# Designing a minibinder against a polymerase beta nucleotidyltransferase domain

The surface this binder covers consists of a helix with exposed hydrophobic side chains, a neighbouring strand and a rim of charged residues. It belongs to a bacterial polymerase beta nucleotidyltransferase domain-containing protein. All structures and binding outcomes here are computed, and none is measured.

Target sequence: MNKIYAEHEISGIVGPILKAYDVNRAWLFGSYARGDASEESDIDLRIEGGQIKGMFGLGRLYDELTSALKKPVDLVTTEALSHKANVHRVSRFRSNIEEEEKLIYEKQEY

Starting binder, 70 residues: SEKEIAEIVKEIMKKEDLSDDELFEKVIKVLKERGINSSDSKRDIYYMIRYLSSLQRKHGEFIYVFPDLQ

Predicted structure:
Amino acid sequence: MNKIYAEHEISGIVGPILKAYDVNRAWLFGSYARGDASEESDIDLRIEGGQIKGMFGLGRLYDELTSALKKPVDLVTTEALSHKANVHRVSRFRSNIEEEEKLIYEKQEY
Amino acid sequence: SEKEIAEIVKEIMKKEDLSDDELFEKVIKVLKERGINSSDSKRDIYYMIRYLSSLQRKHGEFIYVFPDLQ
């Protein structure tokens, strides 16, 4: 689908899905966080925490997000970005995320 | 195990430029050849393949970490 979502539309669509996986936080990054998304832009999401059961769980979450948004999703986790095996490979990518990211989901704890 | 399957997926992606469907079929074939029994559904393996393929396409070689199972 060739749509440019508003941030609140993304939050409304992904929120119930992330809640079902007990995700703690999620941020937009990339063009949607910067406000310069085009119709062809991926939706770039970083998620933190949750009851995501291994790689199969991530694959299932990826499918649910892409199906609901009807757009490609770049789904990354805080843990992957912080992992020692990745830290040197992703330093510029991580820095870009930290400069531009916008919190769009946070689990309510009380 | 998920880790074994993910490594097989990465091995094939490094050697060949396959569609998601072609990659899935080859992964299933390799699992049979190596005698890797999995109670996991083929649907779960397919979703994992699509996710790993998306990471490879966007970021190149990528080491992933399970959020719960370090």

At the start, the binder's third helix lies across target Met55, Phe56, Leu58 and Tyr62 and reaches Asp74 and Leu75 on the strand. Every change is made in the binder, and each variant is compared with the current lead, the best design so far.

## 1. Positions 68 and 70

Once aspartate 68 to asparagine and glutamine 70 to asparagine are introduced, the binder is predicted to be neither tighter nor weaker. Both sit in its terminal loop. Position 68 has no lasting target contact either way, and position 70 gives up only a glancing touch on target Glu79, so little seems to be at stake. The starting design remains the lead.

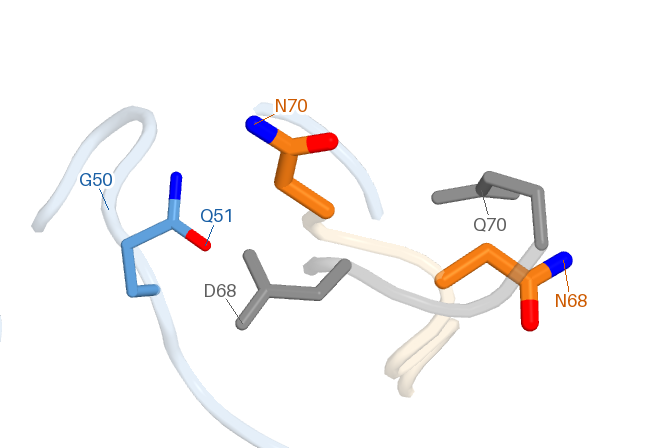
Asparagines 68 and 70 (new, orange) with the overlaid old side chains (gray), near target Gly50 and Gln51 (blue). Dashes in these pictures mark polar contacts in a single prediction; the text goes by what most predictions agree on, which may be fewer bonds.

## 2. Positions 2 and 51

Following glutamate 2 to isoleucine and tyrosine 51 to leucine, the binder is expected to bind far less tightly. In the third helix, binder Tyr51 spans target Met55, Leu58, Tyr62 and Leu75. Leucine picks up target Gly59 but loses Met55 and Leu75, including a hydrogen bond to the Leu75 backbone. In the first helix, Ile2 cannot make glutamate's hydrogen bond to the target Met55 backbone. Leucine may be too small for its site, though either change could be responsible.

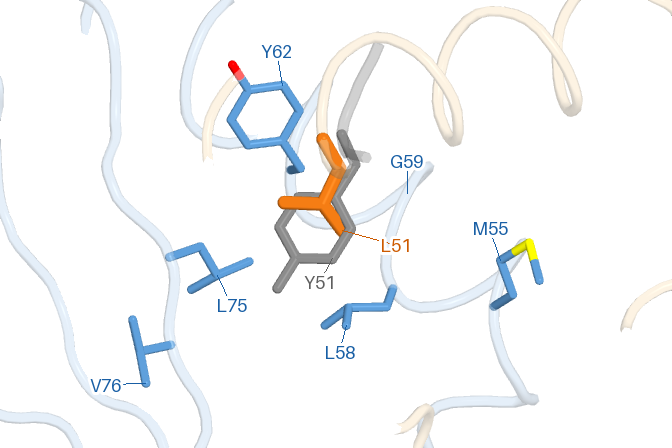
Tyrosine 51 to leucine, among target Met55, Leu58, Tyr62 and Leu75.

## 3. Positions 65 and 66

Relative to the current lead, valine 65 to asparagine with phenylalanine 66 to tyrosine makes the predicted interaction stronger. Binder Asn65, in the fourth helix, trades packing on target His83 for a backbone hydrogen bond to Asn86. In the following loop, Tyr66 keeps phenylalanine's contact with target Met55, adds Leu58 and Ala80, and hydrogen-bonds to Thr77. A ring with a polar tip plausibly suits this mixed surface, although the changes are not tested separately. Both are carried forward.

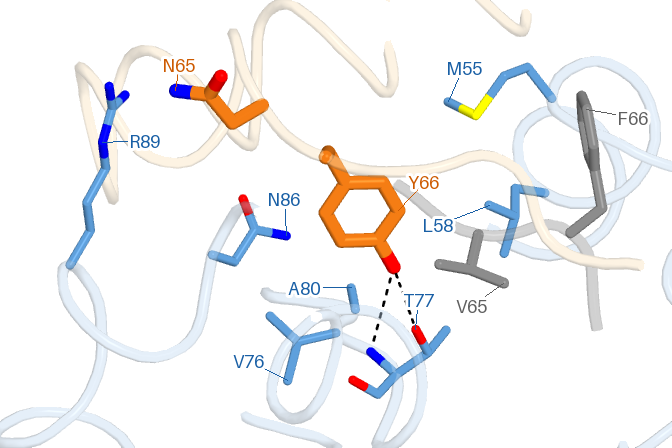
Phenylalanine 66 to tyrosine and valine 65 to asparagine, old binder overlaid, with target Met55, Thr77, Ala80 and Asn86.

## 4. Positions 58 and 65

Incorporating lysine 58 to arginine and asparagine 65 to alanine reduces predicted affinity. Binder Arg58, in the third helix, preserves the salt bridge with target Asp42 and the packing on Asp74. Ala65 loses the hydrogen bond to target Asn86, and neighbouring Tyr66 loses its bond to the target Thr77 backbone. This suggests that asparagine helps position the segment. Neither change is kept.

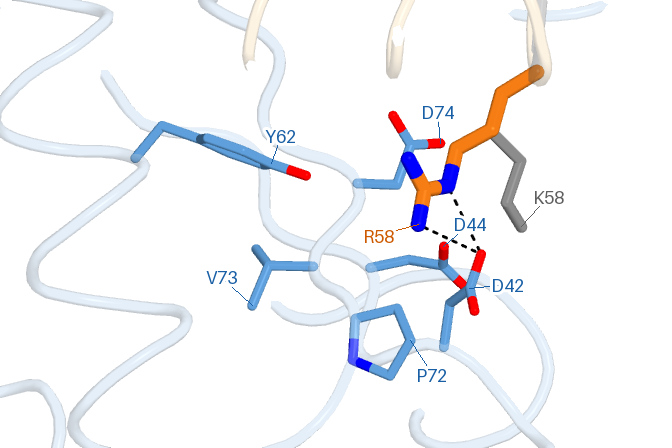
Lysine 58 to arginine, beside target Asp42, Asp44 and Asp74.

## 5. Positions 40 and 51

Grafting aspartate 40 to glycine and tyrosine 51 to phenylalanine onto the current lead leaves its predicted grip about the same. Binder loop position 40 has no stable contact before or after. Phe51 packs on the same target residues as tyrosine, but lacks the hydroxyl that bonds to the Leu75 backbone; binder Tyr66 now bonds there. The ring appears to matter more than its hydroxyl. The lead is unchanged.

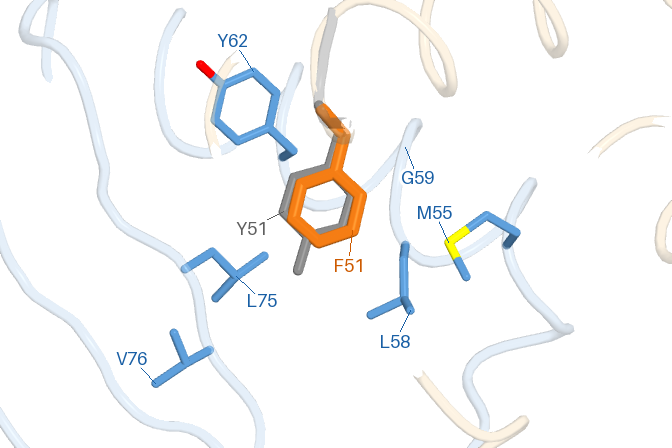
Tyrosine 51 to phenylalanine, with target Met55, Leu58, Tyr62 and Leu75.

## 6. Positions 6 and 44

Here is how the variant with alanine 6 to valine and aspartate 44 to valine fares: it is predicted to bind worse. Position 6, in the binder's first helix, touches target Met55 either way. Val44, in the third helix, still packs on target Phe56 but has no charge to pair with Arg60. The lost salt bridge is the likeliest cost.

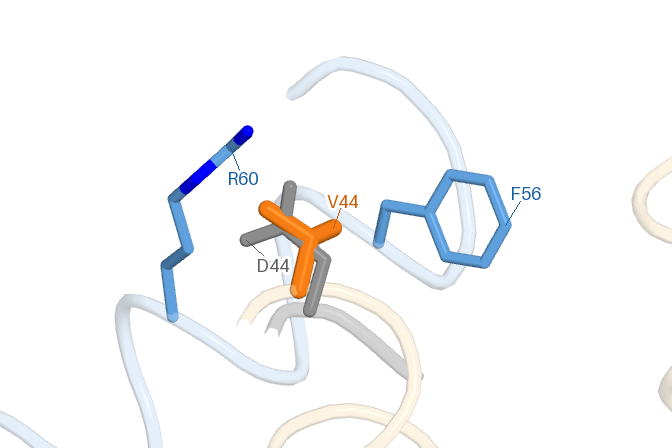
Aspartate 44 to valine, facing target Phe56 and Arg60.

## 7. Positions 48 and 67

Once methionine 48 to isoleucine and proline 67 to glutamine are introduced, the binder becomes much weaker in the prediction. Binder Ile48 still meets target Met55 and Phe56, but nearby Ile45 loses its contact with Phe56. In the loop, Gln67 gives up proline's packing on target Ala80 and His83. A branched side chain may fit the third helix's interface less well than flexible methionine, and the loop may need proline's rigidity.

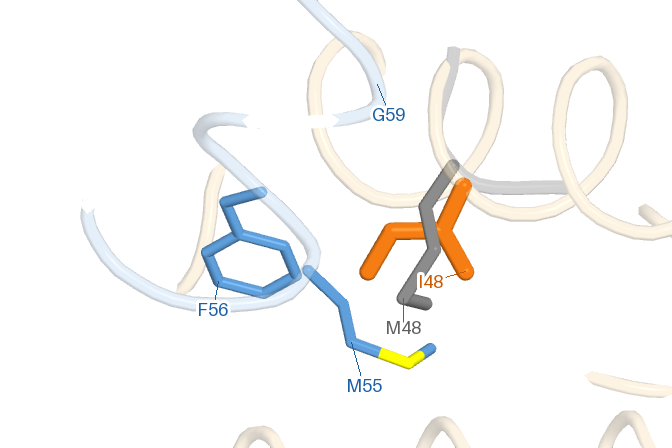
Methionine 48 to isoleucine, against target Met55, Phe56 and Gly59.

## 8. Positions 52 and 69

Following leucine 52 to valine and leucine 69 to phenylalanine, the binder is expected to bind less tightly. The shorter Val52, in the third helix, only grazes target Met55. Loop residue Leu69 rests on target Ile52, Leu58, Thr77 and Glu79, whereas phenylalanine contacts Met55 instead. The binder shifts on the target and its Tyr66 leaves Ala80, suggesting that the new shapes do not fit the old arrangement.

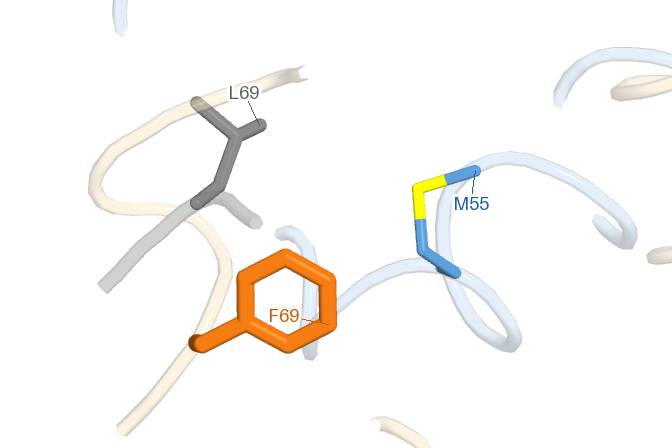
Leucine 69 to phenylalanine, old binder overlaid, near target Met55.

## 9. Positions 51 and 67

Relative to the current lead, tyrosine 51 to phenylalanine with proline 67 to leucine makes the modelled interaction weaker. Binder Phe51 again keeps the ring's packing and drops its hydrogen bond. Leu67 moves from target Ala80 and His83 to Met55, while binder Leu69 loses target Ile52 and Leu58. Since Phe51 is tolerated in variant 5, suspicion falls on removing the proline.

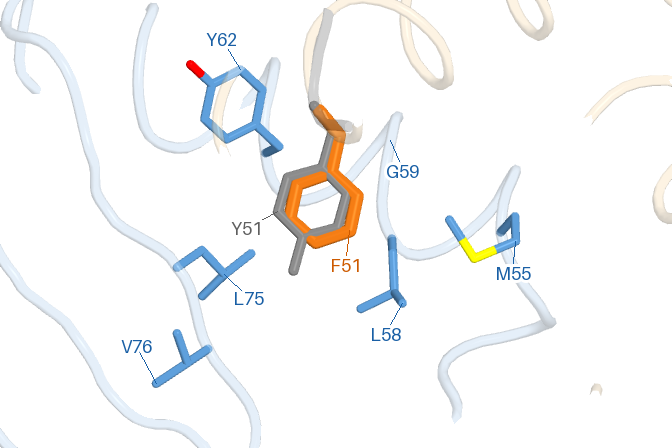
Tyrosine 51 to phenylalanine, surrounded by target Met55, Leu58, Tyr62 and Leu75.

## 10. Positions 47 and 51

Incorporating tyrosine 47 to leucine and tyrosine 51 to phenylalanine boosts predicted affinity. Both third-helix positions keep their packing partners, with Leu47 lying on target Gly59, Arg60 and Asp63. What is new is that binder Arg43 and Arg50 form salt bridges with target Asp63, perhaps because leucine's shape leaves them room. Variant 5 suggests Phe51 does little itself, which points to Leu47 or the combination. Both changes enter the current lead.

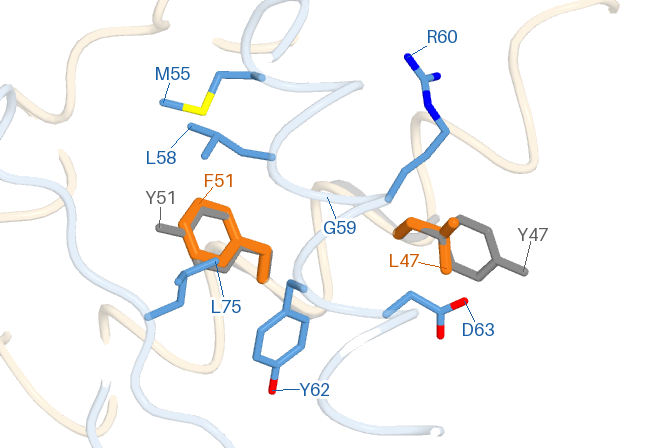
Tyrosine 47 to leucine and tyrosine 51 to phenylalanine, along target Met55, Gly59, Arg60, Tyr62 and Asp63.

## 11. Positions 47 and 52

Grafting leucine 47 to isoleucine and leucine 52 to phenylalanine onto the current lead greatly loosens its predicted grip. Binder Ile47 no longer packs on target Arg60, while Phe52 still meets Met55. Salt bridges disappear between binder Arg50 and target Asp63, and between binder Glu61 and target Arg89. Branching close to the backbone at 47, or added bulk at 52, may disturb how the helix sits.

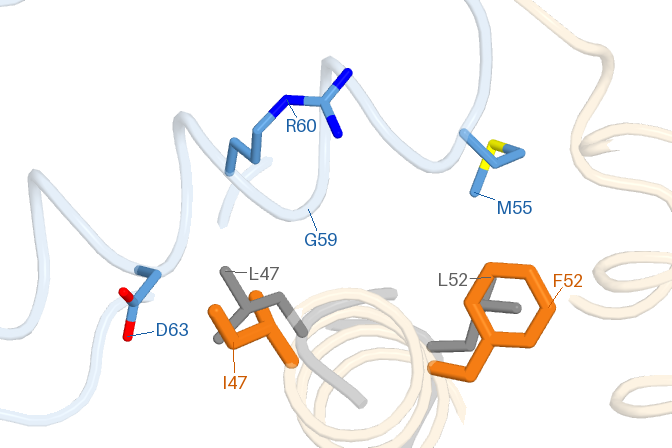
Leucine 47 to isoleucine and leucine 52 to phenylalanine, with target Met55, Gly59, Arg60 and Asp63.

## 12. Positions 59 and 66

For the variant with histidine 59 to valine and tyrosine 66 to isoleucine, the verdict is far worse predicted binding. Binder Val59, in the third helix, keeps target Phe93 but loses the hydrogen bond and packing with Asp74. Ile66 retains only target Met55, giving up Leu58, Thr77 and Ala80. Both changes replace a hydrogen-bonding ring with a smaller, nonpolar side chain, and either could be costly.

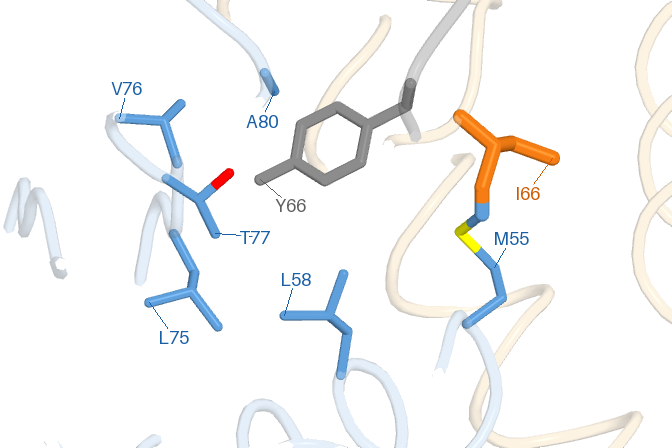
Tyrosine 66 to isoleucine, near target Met55, Leu58, Thr77 and Ala80.

## 13. Positions 59 and 70

Once histidine 59 to lysine and glutamine 70 to glutamate are introduced, the binder is predicted to be weaker. Binder Lys59 forms a salt bridge with target Asp74 and still touches Phe93, but lacks histidine's packing on Asp74. Position 70 stays marginal, and binder Glu61 loses its bridge to target Arg89. A new charge pair need not repay the loss of a well-fitting ring, though Glu70 may also contribute.

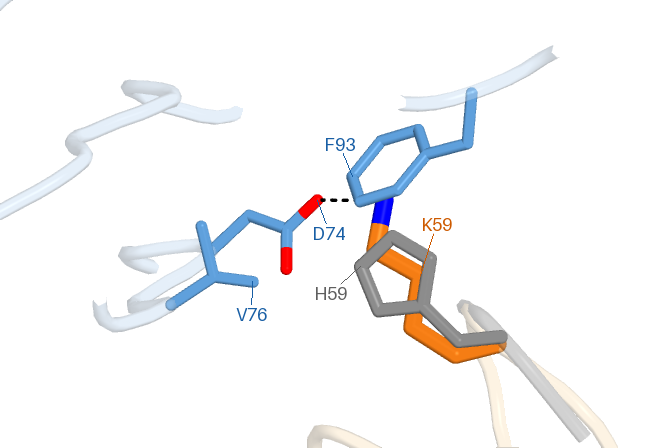
Histidine 59 to lysine, with target Asp74, Val76 and Phe93.

## 14. Positions 44 and 47

Following aspartate 44 to valine and leucine 47 to tyrosine, the binder is expected to bind far less tightly. No reliable bound arrangement emerges, so the new contacts cannot be read. Valine necessarily removes the charge that pairs with target Arg60, and tyrosine reverses a change from variant 10. Each residue appears in an earlier design with a defined pose, so the combination may be the problem.

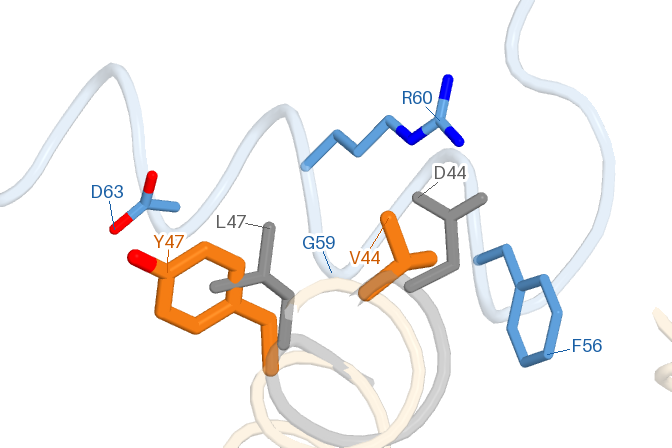
Leucine 47 to tyrosine and aspartate 44 to valine, with target Phe56, Gly59, Arg60 and Asp63.

## 15. Positions 2 and 69

Relative to the current lead, glutamate 2 to methionine with leucine 69 to tryptophan makes the predicted interaction weaker. Binder Met2 keeps target Phe56 but loses the hydrogen bond to the Met55 backbone. Trp69 contacts target Leu58 in place of Ile52 and Glu79. As in variant 8, a large ring at 69 seems ill suited to leucine's site, though again it is not the only change.

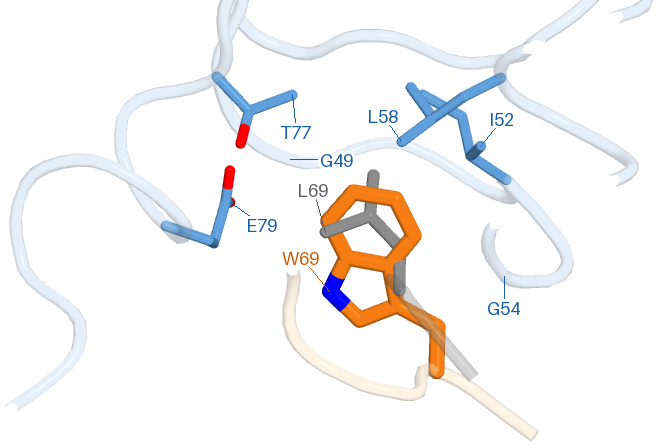
Leucine 69 to tryptophan, near target Ile52, Leu58, Thr77 and Glu79.

## 16. Positions 44 and 55

Incorporating aspartate 44 to tyrosine and leucine 55 to asparagine sharply reduces predicted affinity. Binder Tyr44 packs on target Phe56 and Arg60 but forms no salt bridge, and the bridges from binder Arg43 and Glu61 also vanish. Position 55, in the third helix, only brushes the target strand either way. The charge at 44 again looks important, although a polar Asn55 could also unsettle the binder's helix.

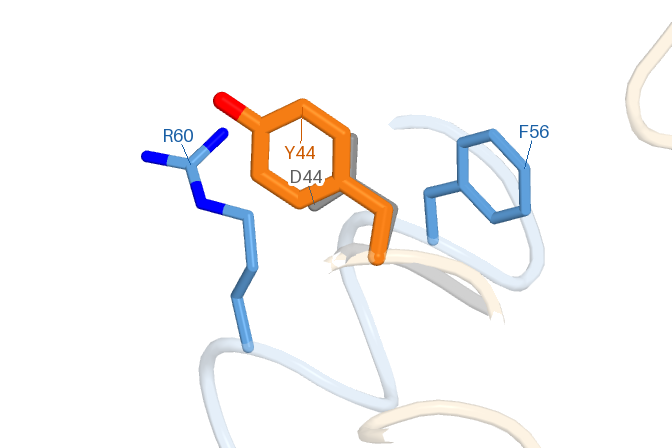
Aspartate 44 to tyrosine, against target Phe56 and Arg60.

## 17. Positions 47 and 55

Grafting leucine 47 to methionine and leucine 55 to isoleucine onto the current lead loosens its predicted grip. Binder Met47 touches the same target residues as leucine, and Ile55 remains only lightly in contact with the strand. The changed residues' own contacts explain little, but binder Arg50 loses its salt bridge to target Asp63, as in variant 11.

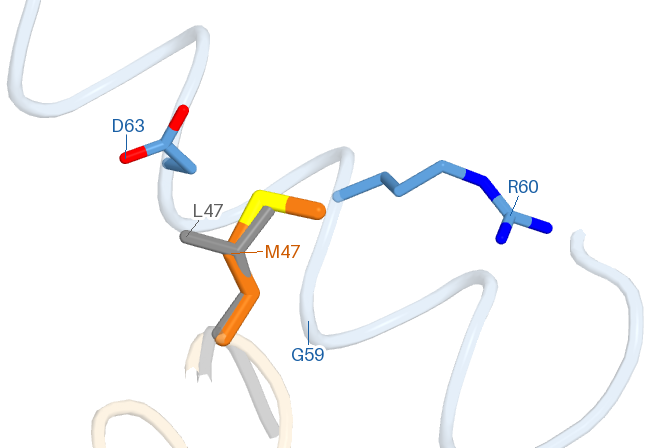
Leucine 47 to methionine, over target Gly59, Arg60 and Asp63.

## What the predictions favor

The best design is variant 10, which carries Leu47, Phe51, Asn65 and Tyr66. Its interface is modelled with confidence, and it is predicted to bind far better than the starting design.

Final binder: SEKEIAEIVKEIMKKEDLSDDELFEKVIKVLKERGINSSDSKRDIYLMIRFLSSLQRKHGEFIYNYPDLQ

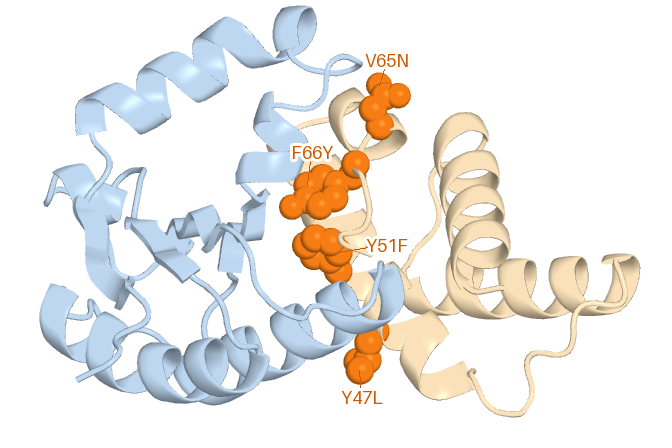
The final complex, with the target pale blue, the binder pale orange and side chains that differ from the start as orange spheres.

Because the changes come in pairs, preferences at single positions are inferences. Over target Met55, Phe56, Leu58 and Tyr62, the predictions favor closely fitted hydrophobic side chains on the binder: methionine at 48, an aromatic ring at 51 and leucine at 52. At 47, leucine fares best, apparently because it lets binder Arg43 and Arg50 both reach target Asp63.

Around that patch, they favor matched polar partners: binder Asp44 for target Arg60, Lys58 for target Asp42 and His59 for target Asp74. Toward the binder's C-terminus, they favor Asn65 by target Asn86, Tyr66 bonding to target Thr77, Pro67 on target Ala80 and His83, and leucine at 69.

The changes to avoid, on these predictions, are removing the charge at 44, replacing the rings at 51, 59 or 66 with nonaromatic side chains, losing the proline at 67, and putting a bulky aromatic at 69.